# Tuning a minibinder against a RelE/ParE family toxin

The target was a type II toxin-antitoxin system RelE/ParE family toxin from Actinomycetes.

Target sequence: MTDAWTWEYNPDAEHVIAGFPPTVILEVERLADQLAILGRDAVHAGRGPLHGGGLRTLDLYGGRGFLNFIVAEHLRLVLIVRVTWMD

Starting binder sequence: PSKLKELHDLMKSIIENDDYKAETQKELMAVAEEVIANTGDDKIYILAVKVDLLAEFVISPAYDEKYRQVLIDNLKLNMMELMGRIDKVIANS

Backbone model:
């Protein structure tokens, strides 16, 4: 859709998700799709600064890991910048 | 030469000196914002927007400090990519 937002790994997938189990990667990408569907509202998703925006965090698999994301509103883009897996 | 050259040289200095202090990042933001406003190159625009945003977050007190290094690492890599694109654009002008 022309009003849809997109997401990407930043700086790229190799830096962010290389070496993780495929099931973890699939969950990250499912959440990233959901953030893109939220569009501008993603600035309030997850944990982060009280007024929204900034570096934000979503839990993976009920807290066994998390991802960090940034909403680049000028670009209609969600940047996935780090994934942490506790195992 | 113009603001593209200025932005390139500033980013190079930041990377080489590992200089992520607030005053330096504010200067980076000011130069990046001028480039954003004036560039006709789509790749430079996208990268400059990312650099401007990441520099703002590197110095922001509004979030957990334990993630500042993550932001610095991401800023550095985006600056390197932007420098490369600027080099190509200048070489072709």
């Amino acid at each position: 859709m022309t009003d849809a937002w997109t997401w990407e790994y930043n700086p790229d997938a190799e830096h962010v998700i290389a070496g993780f189990p495929p099931t973890v990667i699939l969950e990250v990408e499912r959440l990233a799709d959901q953030l893109a569907i939220l569009g501008r509202d993603a600035v309030h998703a997850g944990r982060g600064p009280l007024h929204g925006g900034g570096l934000r965090t979503l839990d993976l698999y009920g807290g066994r890991g998390f991802l960090n994301f940034i909403v680049a509103e000028h670009l209609r883009l969600v940047l996935i910048v780090r994934v942490t897996w506790m195992d | 030469p113009s603001k593209l050259k200025e932005l390139h040289d500033l980013m190079k200095s930041i990377i080489e000196n590992d200089d992520y202090k607030a005053e330096t990042q504010k200067e980076l933001m000011a130069v990046a914002e001028e480039v954003i406003a004036n560039t006709g190159d789509d790749k430079i625009y996208i990268l400059a927007v990312k650099v401007d945003l990441l520099a703002e977050f590197v110095i922001s007190p509004a979030y957990d400090e334990k993630y500042r290094q993550v932001l610095i690492d991401n800023l550095k890599l985006n600056m390197m990519e932007l420098m490369g694109r600027i080099d190509k654009v200048i070489a072709n002008s």

All structures and binding effects described here were predicted by computation, and none was measured.

## Trial 1: L71Y

L71Y, in binder helix 4, was inferior by the score to the starting design, which remained the baseline. Leu71 had rested against target Leu55, whereas Tyr71 could not be placed reliably. The larger, rigid ring may not have fitted the space.

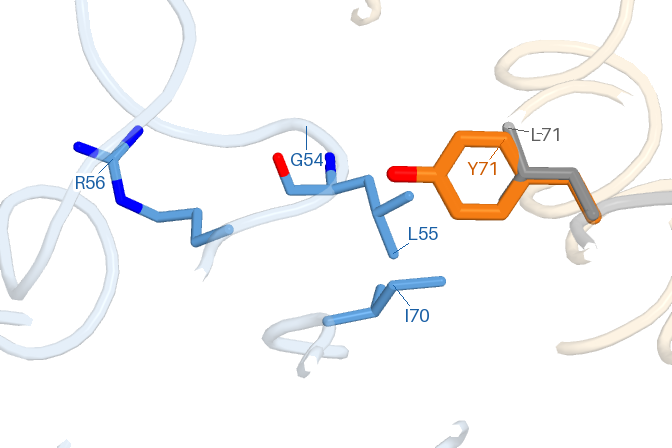
L71Y laid onto the earlier design's pose, with the old side chain gray, the new one orange and target Gly54, Leu55, Arg56 and Ile70 blue. Dashes in these pictures mark polar contacts in a single prediction; the text goes by what most predictions agree on, which may be fewer bonds.

## Trial 2: Y67F

Y67F, in helix 4, scored about level with the baseline and was not kept. Both rings lay against target Leu55, suggesting that the tyrosine hydroxyl contributed little.

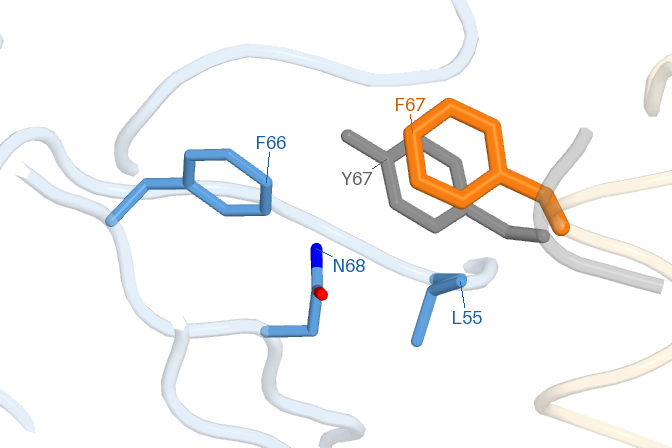
Y67F with target Leu55, Phe66 and Asn68.

## Trial 3: I46M

In helix 3, I46M left the score essentially unchanged, and the baseline stood. Ile46 had packed against target Leu75, which Met46 only grazed. Close hydrophobic contact from this position seemed to matter little.

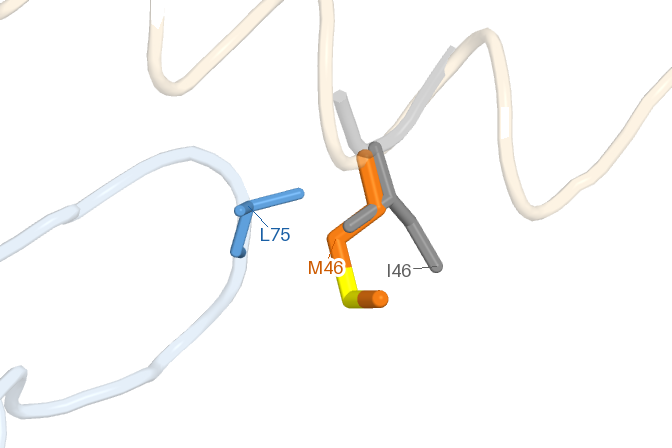
I46M with target Leu75.

## Trial 4: V49S

By the score, V49S in helix 3 was inferior, and it was dropped. Val49 had contacted target Leu75, but the serine variant gave no dependable pose. A small polar side chain probably made a poor partner for that leucine.

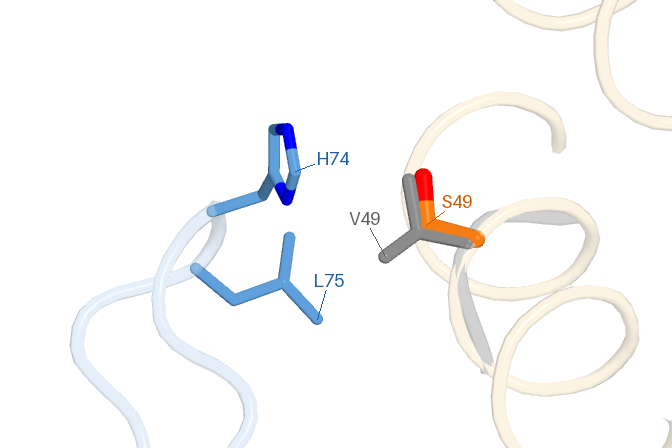
V49S laid onto the earlier design's pose, with target His74 and Leu75.

## Trial 5: E81F

E81F, in helix 4, was superior by the score and entered the baseline. Glu81 had made no consistent contact, whereas Phe81 lay against target Pro11 and Asp12, in a loop, and His15, in a helix. The ring plausibly offered these residues a broad nonpolar face that glutamate lacked. Binder Asp73 also gained a salt bridge to target Arg82.

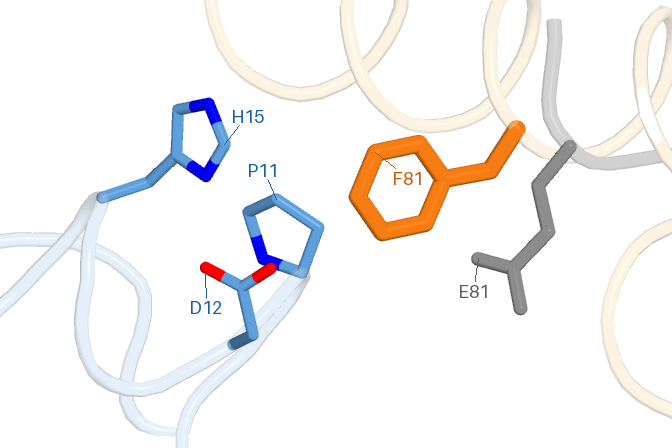
E81F with target Pro11, Asp12 and His15.

## Trial 6: I46K

I46K proved far superior by the score and was carried forward with E81F. Lys46 preserved the packing against target Leu75 and added a salt bridge to target Glu8, while binder Tyr45 picked up a contact with Leu75. Lysine combines a hydrocarbon stem with a charged tip. Since the flexible but neutral methionine had brought no gain, the charge was the likely benefit.

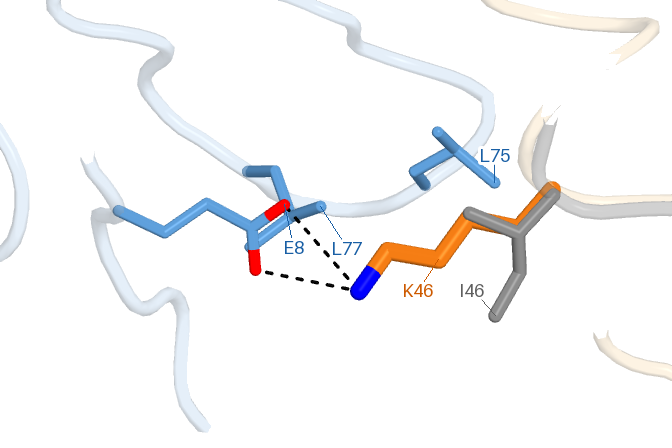
I46K with target Glu8, Leu75 and Leu77.

## Trial 7: L71R

L71R was far inferior to the baseline by the score and was discarded. The packing of Leu71 against target Leu55 gave way to an uncertain pose. Like tyrosine, arginine is larger and more polar than leucine, and either property could have disturbed a close nonpolar fit.

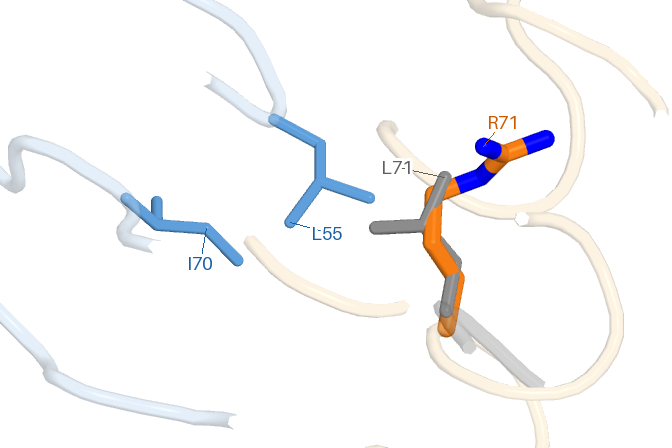
L71R with target Leu55 and Ile70.

## Trial 8: K50E

The charge reversal K50E, in helix 3, came out far inferior by the score and was rejected. Lys50 had formed a salt bridge with target Glu8 and touched target Asn10, Leu75 and Leu79. Glu50 had no trustworthy placement, perhaps because attraction to Glu8 had become repulsion.

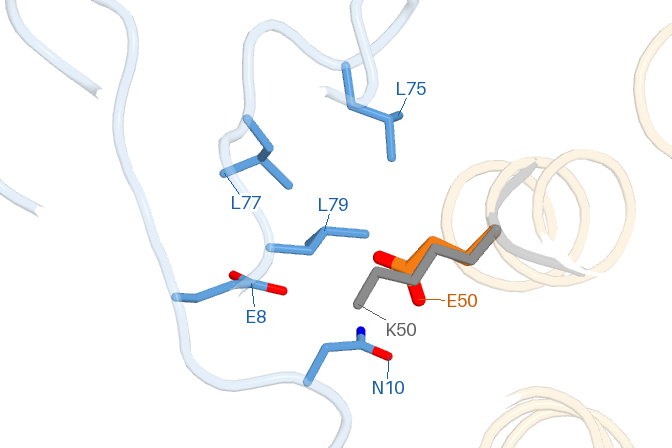
K50E laid onto the earlier design's pose, with target Glu8, Asn10, Leu75 and Leu79.

## Trial 9: L53V

With L53V in helix 3, the design was far inferior by the score, so leucine stayed. Leu53 had sat against Ala72 in a target strand. Val53 merely brushed target Ile70, and binder Lys50 lost its contact with target Leu75. Valine was probably too short to fill the site, and it also suits helices less well.

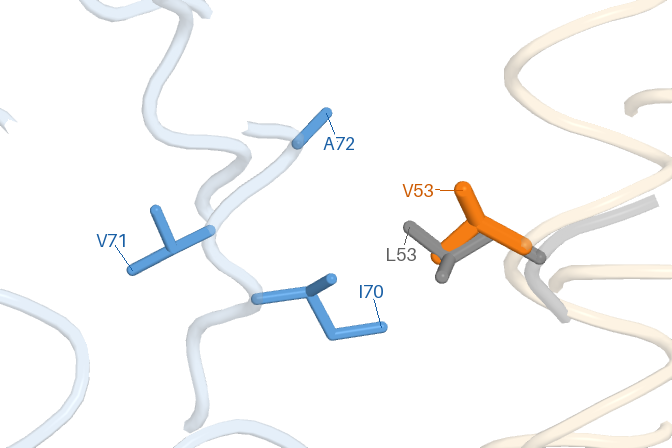
L53V with target Ile70, Val71 and Ala72.

## Trial 10: V49G

V49G was far inferior by the score and was not adopted. Where Val49 had packed against target Leu75, Gly49 only skimmed target His74. Binder Leu53 gained contact with target Ile70, but binder Lys50, Tyr63 and Val70 lost theirs with target Leu75, Pro49 and Leu55, respectively. Together with V49S, this suggested that valine's nonpolar bulk helped seat the wider interface.

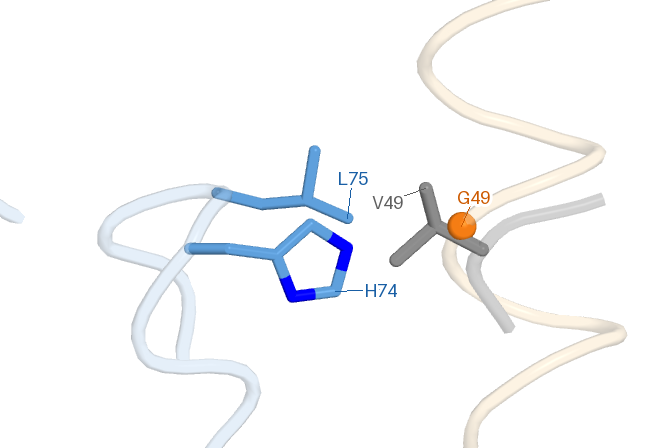
V49G with target His74 and Leu75.

## Trial 11: Y45K

The score was about the same with Y45K, in helix 3, and the baseline kept its tyrosine. Tyr45 had leaned on target Leu75, while Lys45 found no lasting partner. That contact therefore appeared dispensable.

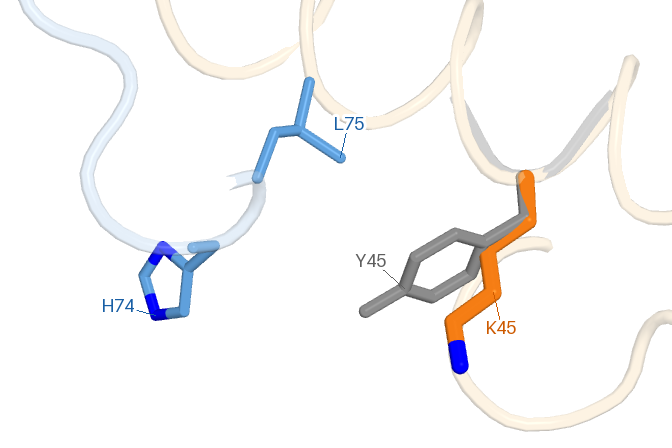
Y45K with target His74 and Leu75.

## Trial 12: Y67E

Y67E was superior by the score and joined I46K/E81F in the baseline. Glu67 packed against target Leu55, just as tyrosine and phenylalanine had, so a ring seemed unnecessary here. No new salt bridge or hydrogen bond appeared at this position, and the contacts did not explain the gain.

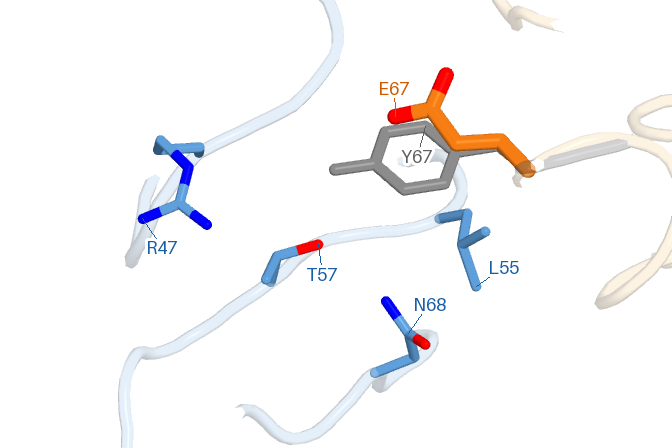
Y67E with target Arg47, Leu55, Thr57 and Asn68.

## Trial 13: L71W

By the score, L71W was far inferior, leaving the baseline unchanged. Leu71 had still contacted target Leu55, but Trp71 could not be positioned with confidence. Tryptophan is largely nonpolar, so excess size was the simplest explanation covering tyrosine, arginine and tryptophan alike.

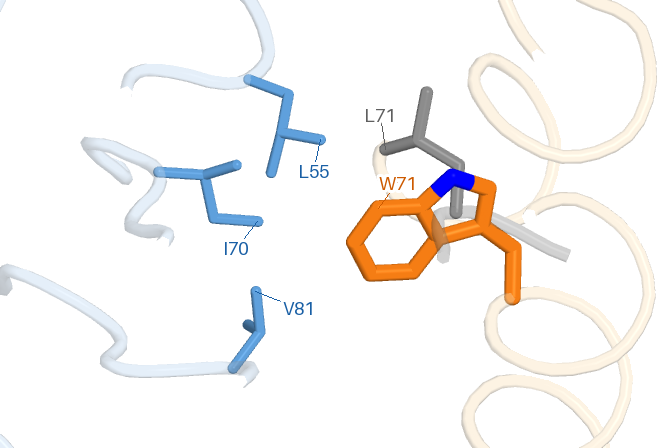
L71W with target Leu55, Ile70 and Val81.

## Trial 14: V70Y

V70Y, in helix 4, was far inferior by the score and was set aside. Val70 had touched both Leu55 and Arg82 of the target, whereas Tyr70 retained only Arg82. The salt bridge from binder Asp73 to Arg82 disappeared, as did the contact of binder Lys50 with target Leu75. The bulky ring may have displaced the arginine from its partner.

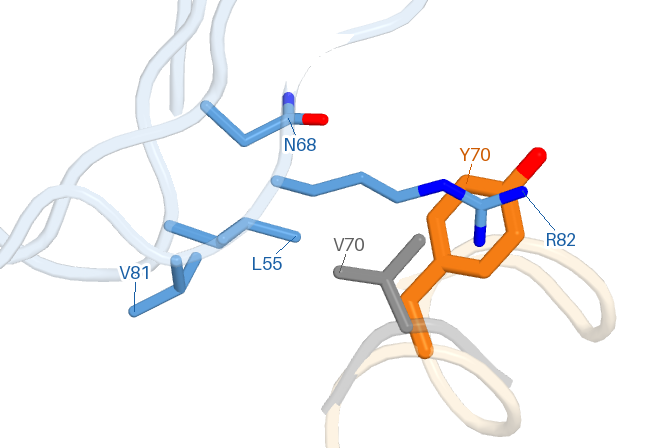
V70Y with target Leu55, Asn68, Val81 and Arg82.

## Trial 15: N74W

The helix 4 edit N74W gave a design far inferior by the score, which was not kept. Asn74 had hydrogen-bonded to the backbone and side chain of target Asn10 while resting against target Val81. The tryptophan variant had no reliable pose, probably because its large ring could reproduce neither the fit nor the bonding of the small amide.

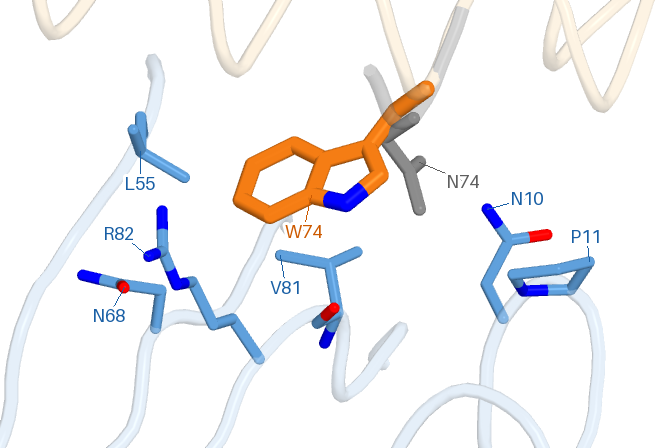
N74W with target Asn10, Pro11, Val81 and Arg82.

## Trial 16: L77R

L77R, in helix 4, was inferior by the score, and the baseline held. Like the leucine, Arg77 contacted target Pro11 and His15, and it added a hydrogen bond to His15. However, binder Phe81 lost its packing against His15, and binder Lys50 lost contact with target Leu75. These losses apparently outweighed the new bond.

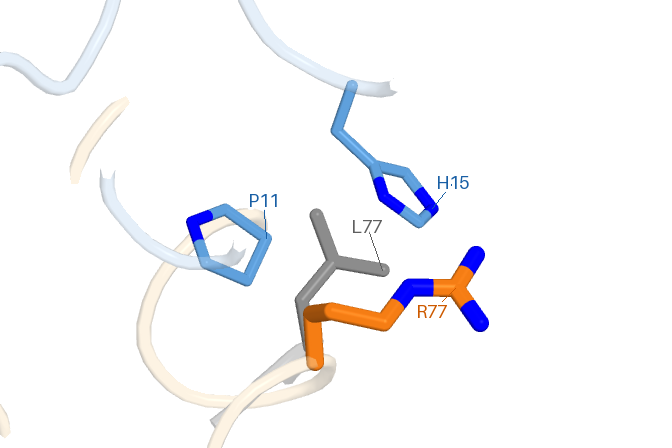
L77R with target Pro11 and His15.

## The resulting design

The best design carried I46K/Y67E/E81F. It was far superior to the start by the score, and its interface was predicted with confidence.

Final binder sequence: PSKLKELHDLMKSIIENDDYKAETQKELMAVAEEVIANTGDDKIYKLAVKVDLLAEFVISPAYDEKERQVLIDNLKLNMMFLMGRIDKVIANS

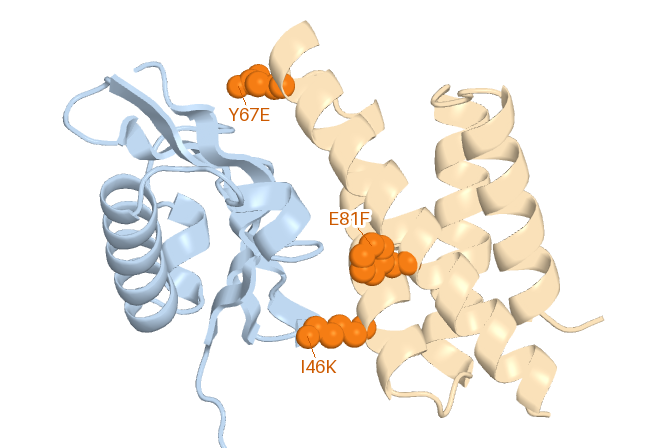
The whole final complex, with the target pale blue, the binder pale orange and the side chains changed by I46K/Y67E/E81F as orange spheres.

## What the target wanted from a binder

Along binder helix 3, the predictions favored lysines at positions 46 and 50, both pairing with target Glu8 and packing against target Leu75. They also favored nonpolar side chains of sufficient reach, with Val49 against target Leu75 and Leu53 against target Ala72.

Along helix 4, they favored the aliphatic Val70 and Leu71 against target Leu55, a small amide at position 74 to bond with target Asn10, and the hydrophobic Leu77 and Phe81 over target Pro11 and His15. Glutamate was preferred at position 67, for unclear reasons.

Binder Phe57, Tyr63 and Asp73 also belonged to the modelled interface, but no edit tested them. Position 45 tolerated the loss of its contact.

The predictions argued against a negative charge at binder position 50, smaller side chains at 49 or 53, bulkier ones at 70, 71 or 74, and arginine at 77.